# A minibinder against the arginine-rich helices of ribosomal protein bL17

One arginine stood out on the target, large ribosomal subunit protein bL17 from the Patescibacteria group: in the starting complex, it lay against the binder's aromatic rings while pairing with a row of its aspartates. The binder was a 93-residue miniprotein. All structures and binding changes described here were computed, and none was checked by measurement.

Target sequence: MRHLKKGKKFGRLRGDRRAFLRNLVNDLLRVGKIETTETRAKAIRPVAERLITIAKAQTLASRRLLLSRVHNVKIMEKLMRDIGPRYAERPGGYLRIVKLGKSRKRDGGRVARIEFV

Starting binder: MTKEEKEKEFANFIEKMLKVYAPDKIVDGPGVELKVKAKLEKDEETGEDIYEVKVTVTTPDKSQEFTLKVFPEDIMSDDIFDLFDEVVDFLEQ

Predicted complex (target, then binder):
Amino acid sequence: MRHLKKGKKFGRLRGDRRAFLRNLVNDLLRVGKIETTETRAKAIRPVAERLITIAKAQTLASRRLLLSRVHNVKIMEKLMRDIGPRYAERPGGYLRIVKLGKSRKRDGGRVARIEFV
Amino acid sequence: MTKEEKEKEFANFIEKMLKVYAPDKIVDGPGVELKVKAKLEKDEETGEDIYEVKVTVTTPDKSQEFTLKVFPEDIMSDDIFDLFDEVVDFLEQ
Repeated sequence: MRHLKKGKKFGRLRGDRRAFLRNLVNDLLRVGKIETTETRAKAIRPVAERLITIAKAQTLASRRLLLSRVHNVKIMEKLMRDIGPRYAERPGGYLRIVKLGKSRKRDGGRVARIEFV
Repeated sequence: MTKEEKEKEFANFIEKMLKVYAPDKIVDGPGVELKVKAKLEKDEETGEDIYEVKVTVTTPDKSQEFTLKVFPEDIMSDDIFDLFDEVVDFLEQ
């Protein structure tokens, strides 16, 4: 039991799901576009747009809130210095989903690109 | 936005997050139904707005309700993920 010497099996598995979700959102914010399944793109769009809306406030409070949510200073800084100001005059809809017209071979999920507008 | 519109929007947001969190159990799970409700309240300690979120998970065999109080700005918080893990655990029983 390399990860949980106390034998808490459920504790070992819990991190995988949350890490995947956090990484997907952070990769989008870091790079500005990612390819994933259409289902995943549609689900993470509101999460990422919420974070962008917080960044638009451009206050010390919004900076602290973003850092506490993304747990990554570089991602928080990009939100505050680049992404937030970029969309200051747009009321919403900062991300678009582009269907790419093929399926992933392993699981059959349709591929889409989610990117900044 | 009205109180009711805020509650519906937040419940919908939680539902979408949960479906991304565990699509294999929720979206692909046979006969699984998910119902999320949120009620906007005041937090007793801080006086700030807080949501009481109720997630009801129903399968052909069983049903359970999960409750969490979460502030409106909570996104990717451990408390939300802990509730999601309880839902996954219930579905794996």

That arginine was the target's Arg18. Along with Arg14 and Arg22, it faced the acidic side of the binder's helix 3. The binder's helix 1 and the loop before helix 3 covered a more hydrophobic patch around the target's Val47. Each trial mutated the best binder so far, called the reference, and was compared with it.

## The loop and the end of helix 1

Trial 1 combined Tyr21 to Glu, Ile75 to Asp and Asp78 to Glu. Should these mutations be made, the prediction ran, recognition of the target would deteriorate sharply. In the reference, Tyr21 lay against the target's Arg17 and Arg18, Ile75 nestled among its Val47, Arg50 and Leu51, and Asp78 formed salt bridges with its Arg18 and Arg22. The variant could not be placed reliably on the target. Burying a carboxylate beside valine and leucine is usually costly, even on a basic surface, but no single mutation could be blamed.

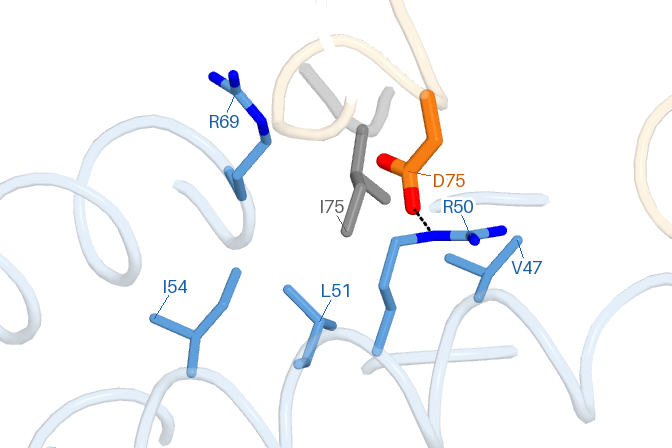
Ile75 to Asp, with the old side chain in gray, the new one in orange, and target residues including Val47, Arg50 and Leu51 in blue. In every panel, a dashed line is a polar contact in that particular model; the discussion ignores those that don't recur across predictions.

Trial 2 introduced Tyr21 to Glu, Ile75 to Tyr and Met76 to Trp, and what we saw was far looser predicted binding. Met76 had rested against the target's Arg22, Val25 and Arg69, but no dependable bound arrangement emerged for the variant. Large neighboring rings may have crowded the loop, although losing the Tyr21 ring was an equally plausible cause.

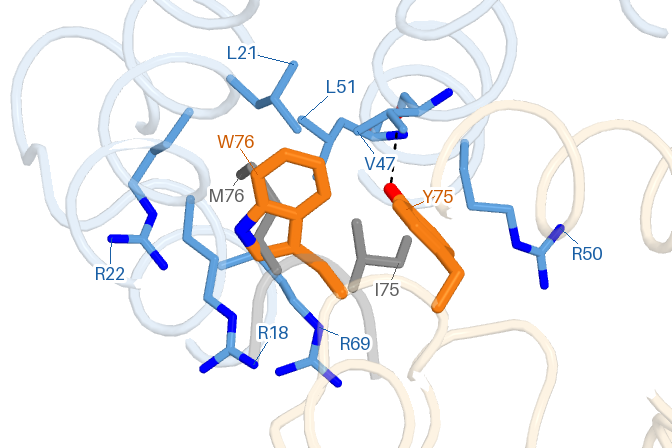
Ile75 to Tyr and Met76 to Trp, near the target's Arg22, Val47, Arg50 and Arg69.

## Helix 3 and the arginine cluster

In trial 3, with Ala22 to Gln and Phe81 to Tyr in place, predicted binding fell steeply. The binder's Ala22 had only grazed the target's Arg17, whereas Phe81 sat against its Arg18, Leu21 and Arg22. That made position 81 the likelier culprit, though the variant's complex was too uncertain to show new contacts.

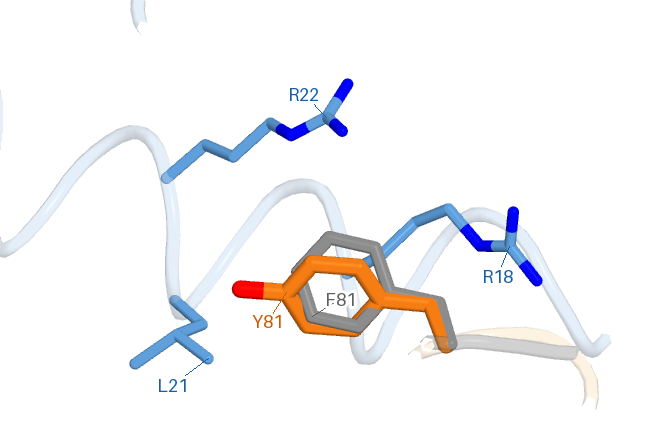
Phe81 to Tyr, overlaid on the reference's pose, with the target's Arg18, Leu21 and Arg22.

The Asp85 to Tyr substitution in trial 4 greatly reduced computed affinity. Asp85 had formed salt bridges with the target's Arg14 and Arg18, and the variant found no convincing way to dock. Tyrosine can stack on arginine, but it is bulky and uncharged, so this position appeared to need the charge of aspartate, its compactness, or both.

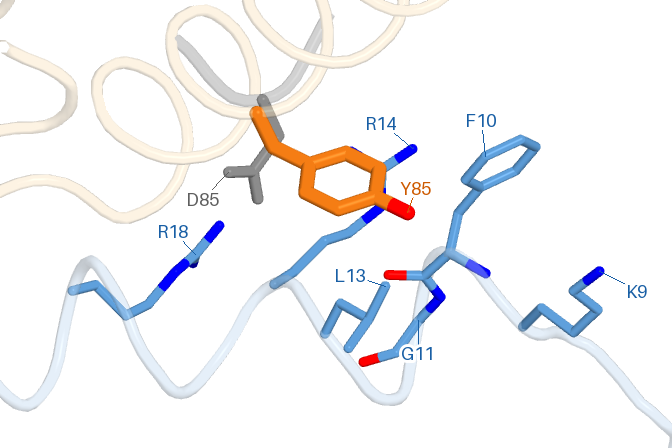
Asp85 to Tyr, overlaid on the reference's pose, with target residues including Arg14 and Arg18.

Trial 5 assessed Phe81 to Glu together with Asp89 to Leu, and modelled binding was far weaker than that of the reference. The pair removed the ring beside the target's Leu21 and the carboxylate that had paired with its Arg14, leaving no trustworthy complex. Net charge was unchanged, which suggested that the placement of acidic and hydrophobic groups mattered.

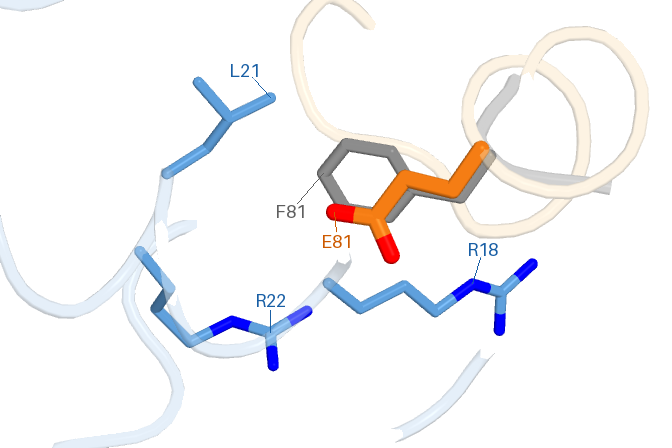
Phe81 to Glu, beside the target's Arg18, Leu21 and Arg22.

In trial 6, Phe81 to Tyr alone was predicted to be a strongly affinity-reducing change. One added hydroxyl was enough to leave the binder without a well-defined position, so this mutation could have accounted for trial 3. The target's Leu21 and the aliphatic stems of its Arg18 and Arg22 probably formed a snug, nonpolar seat, where a hydroxyl lacked either room or a hydrogen-bond partner.

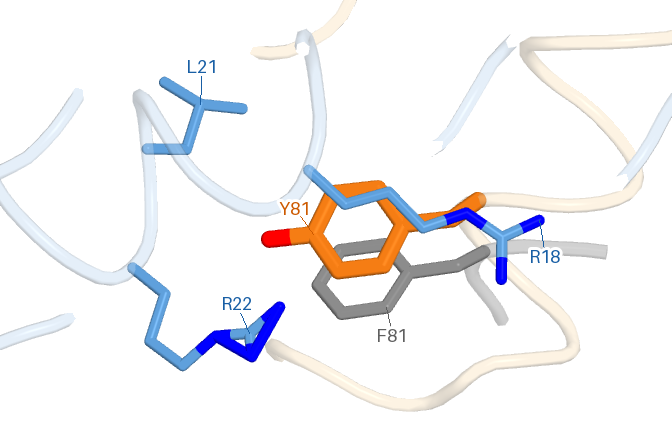
Phe81 to Tyr, among the target's Arg18, Leu21 and Arg22.

Trial 7 brought together Pro72 to Trp, Asp85 to Tyr and Val88 to Leu. Were these made, recognition of the target was expected to deteriorate severely. Pro72 had brushed the target's Arg50 and Val88 had leaned on its Arg17, but the new contacts could not be established. Asp85 to Tyr had already been damaging alone, so the result showed only that the larger hydrophobic residues did not rescue it.

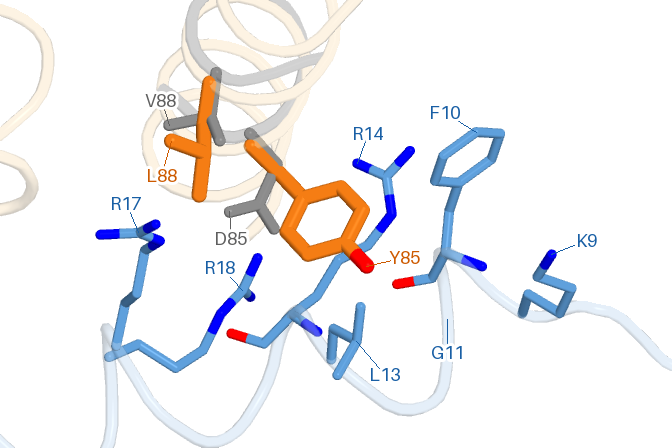
Asp85 to Tyr and Val88 to Leu, overlaid on the reference's pose, near the target's Arg14, Arg17 and Arg18.

When Asp24 to Glu and Phe81 to Tyr were introduced in trial 8, we saw much looser computed binding. Asp24, on helix 2, had formed a salt bridge with the target's Arg17. Glutamate keeps that charge on a longer arm, but its effect could not be separated from that of the tyrosine, and no reliable complex was available to inspect.

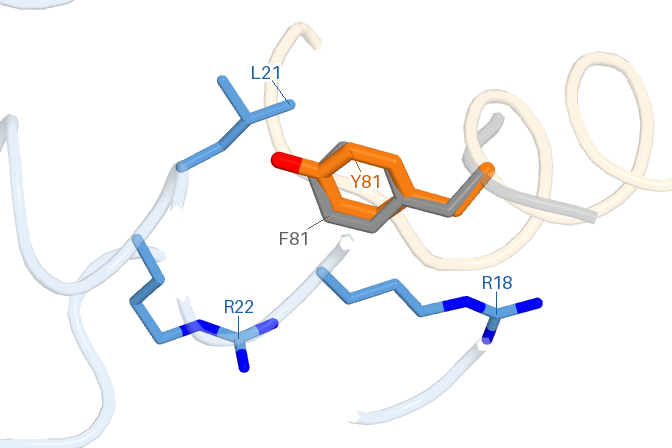
Phe81 to Tyr, with Arg18, Leu21 and Arg22 of the target.

## Helix 1 and the loop around the target's Val47

With Phe13 to Tyr in place in trial 9, predicted binding stayed about level. Either ring, projecting from helix 1, lay against the target's Pro46 and Val47. The same added hydroxyl that position 81 had rejected was tolerated here, perhaps because it could point toward solvent. The starting design remained the reference.

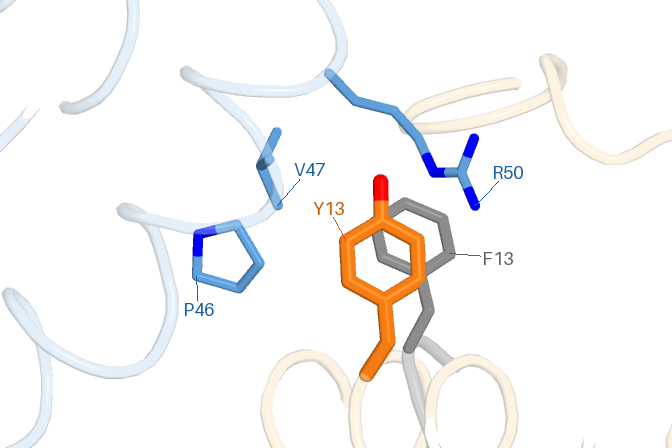
Phe13 to Tyr, next to the target's Pro46, Val47 and Arg50.

The Glu73 to Gly substitution in trial 10 was roughly neutral for modelled affinity. The loop glutamate had only skimmed the target's Arg50 and Arg69, and glycine made similarly faint contact with its Ile54, Leu65 and Arg69. The binder's Asp74 also gained packing against that last arginine. An acid that merely lay near arginines seemed to contribute little, and the mutation was not kept.

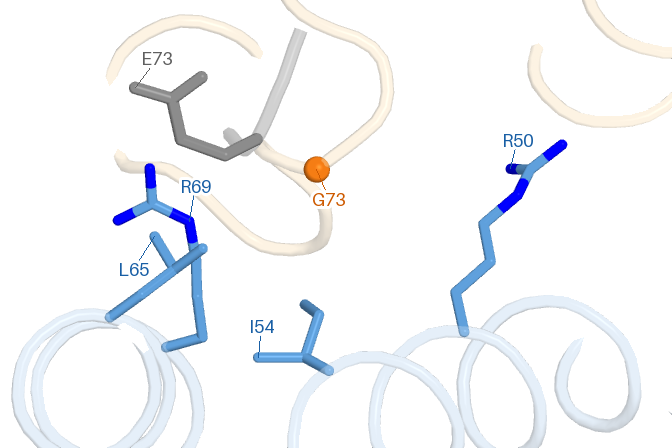
Glu73 to Gly, with the target's Arg50, Ile54, Leu65 and Arg69.

The variant assessed in trial 11 carried Ile75 to Arg and Phe81 to Val, and its predicted binding was much weaker than the reference's. It put a positive charge where isoleucine had met the target's Val47, Arg50 and Leu51, and it shrank the side chain facing the target's Leu21. No credible bound structure resulted. Charge repulsion, lost packing or both could have been responsible.

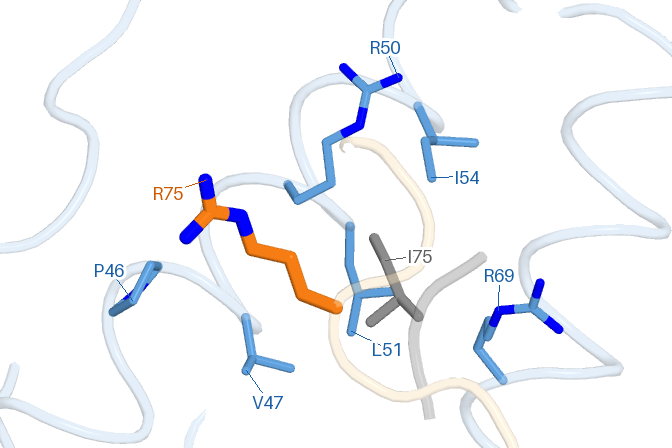
Ile75 to Arg, among target residues including Val47, Arg50, Leu51 and Arg69.

In trial 12, the binder's Phe10 to Trp was computed to be an affinity-enhancing change. Neither side chain touched the target consistently in this comparison, so the contacts did not explain the gain. The larger ring may have helped to settle helix 1. This variant became the reference.

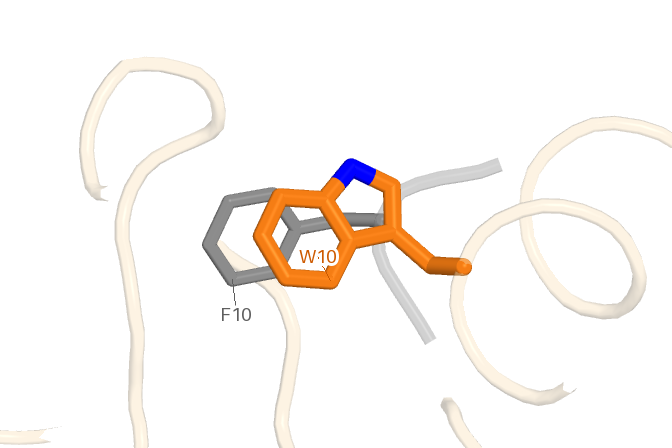
The binder's Phe10 to Trp, with no target residue close enough to be drawn.

Trial 13 paired Ile75 to Val with Met76 to Leu. Should both be made, recognition of the target was predicted to improve. In the Trp10 reference, Ile75 contacted the target's Val47 and Arg50. Valine instead met Arg50 and Leu51, keeping the backbone hydrogen bond to the target's Arg69. Met76 had spread across the target's Arg22, Val25, Val47, Arg69 and Val70, whereas leucine confined its packing to Val47 and Arg69 and made a backbone hydrogen bond to Arg22.

Nearby, the binder's Ser77 came to rest on the target's Arg69, while its Glu73 lost a backbone hydrogen bond to that arginine and met the target's Ile54. Compact hydrophobic residues may have let the loop seat more comfortably, though neither mutation was tested alone. Both were carried forward.

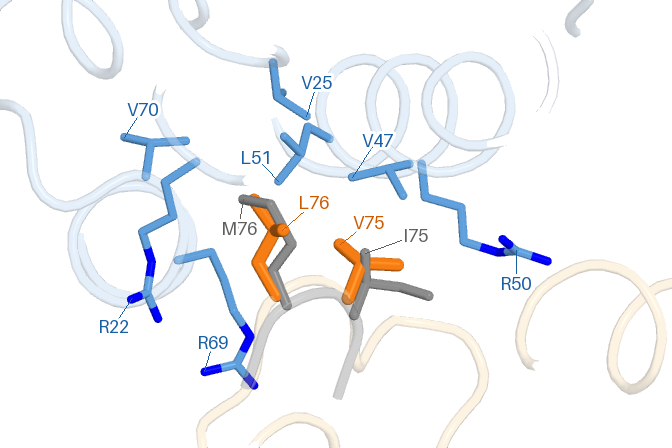
Ile75 to Val and Met76 to Leu, with target residues including Arg22, Val47, Leu51 and Arg69.

## The rim along helices 1 and 2

Introducing Lys25 to Leu in trial 14 gave essentially steady predicted binding. Both side chains, on helix 2, made only glancing contact with the target's Arg17. Removing a positive charge near an arginine can relieve repulsion, but there was probably little to relieve here. The reference kept its lysine.

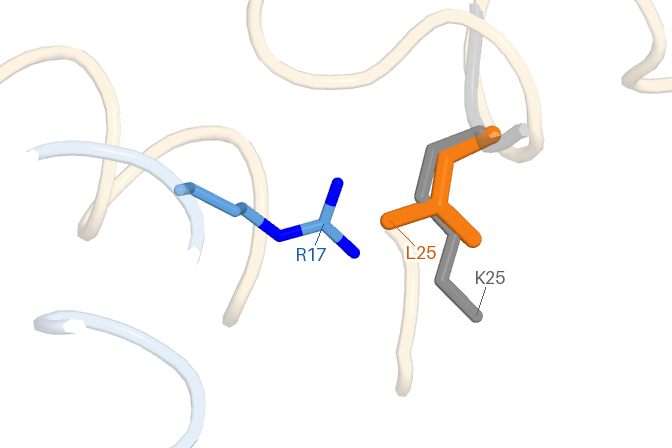
Lys25 to Leu, near the target's Arg17.

With Lys16 to Ile, Glu48 to Lys and Lys54 to Thr in place in trial 15, modelled binding rose. On helix 1, Lys16 had contacted only the target's Ala43, while isoleucine also reached its Thr39 and Lys42. This widened the packing and removed a positive charge near a target lysine. Binder positions 48 and 54, on strand 2, had no persistent target contact before or after. Ile16 was therefore the most plausible contributor, although it was not isolated. All three mutations entered the reference.

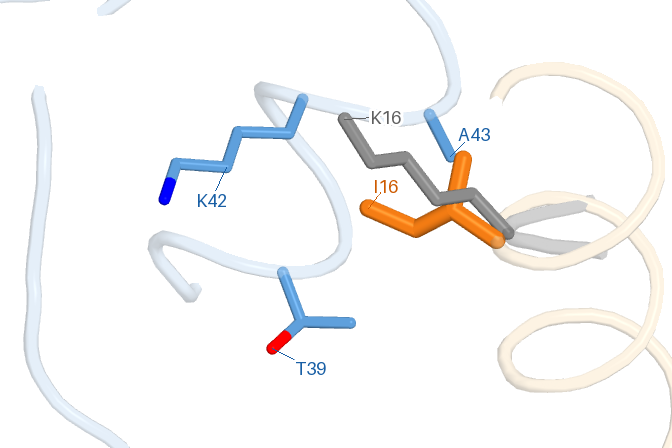
Lys16 to Ile, beside the target's Thr39, Lys42 and Ala43.

For the binder in complex with the target, Asp28 to Glu in trial 16 was predicted to be an approximately affinity-neutral change. The mutation preserved the charge at a helix 2 position that made no lasting contact with the target in either form. It was not retained.

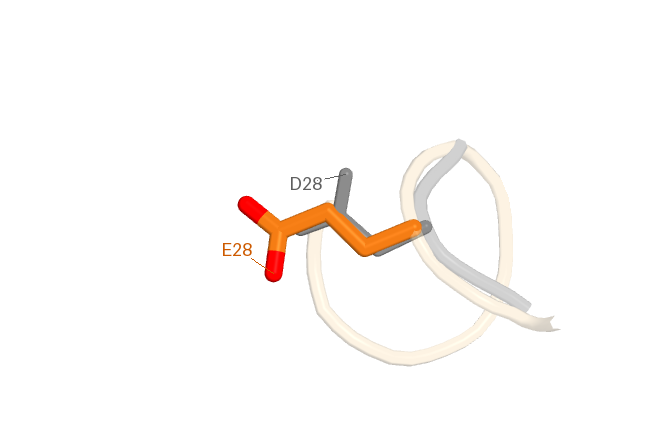
Asp28 to Glu, with no target residue near enough to be shown.

## The whole interface

The best design came from trial 15 and carried Phe10 to Trp, Lys16 to Ile, Glu48 to Lys, Lys54 to Thr, Ile75 to Val and Met76 to Leu. Its predicted binding was far better than that of the start, and its interface was modelled with confidence. In this complex, Trp10 lay against the target's Arg50, a contact that had not been evident when the mutation was introduced.

Final binder: MTKEEKEKEWANFIEIMLKVYAPDKIVDGPGVELKVKAKLEKDEETGKDIYEVTVTVTTPDKSQEFTLKVFPEDVLSDDIFDLFDEVVDFLEQ

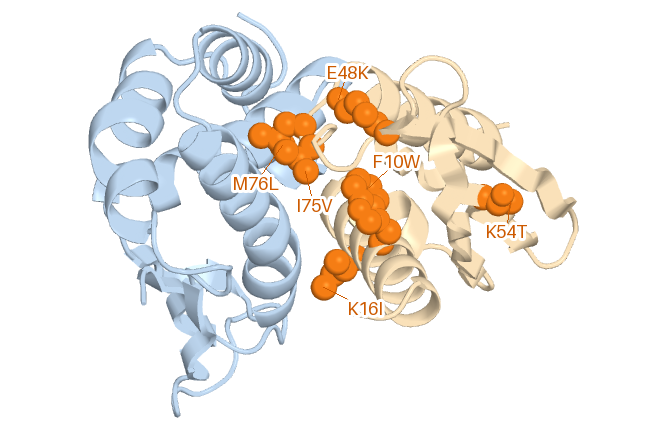
The final complex, with the target in pale blue, the binder in pale orange, and the side chains that differ from the start as orange spheres.

The predictions favored a binder that paired acids with the target's arginines and covered the patches between them with close-fitting nonpolar groups. The binder's Asp78, Asp82, Asp85 and Asp89 engaged the target's Arg14, Arg18 and Arg22, while Asp24 and Asp74 met its Arg17 and Arg69, respectively. Of these acids, only Asp85 was tested alone. The favored nonpolar residues were phenylalanine at binder position 81, compact aliphatic side chains at 75 and 76, tryptophan at 10 and probably isoleucine at 16. Either phenylalanine or tyrosine served at 13, with Met17, Val20 and Tyr21 completing that face of helix 1.

The predictions argued most clearly against adding a hydroxyl at 81 or trading Asp85 for tyrosine. With less certainty, because other mutations came along, they also disfavored charged residues at 75 and bulky rings at 75 and 76. Basic as this target was, no variant that replaced a hydrophobic interface residue with an acid was predicted to bind better.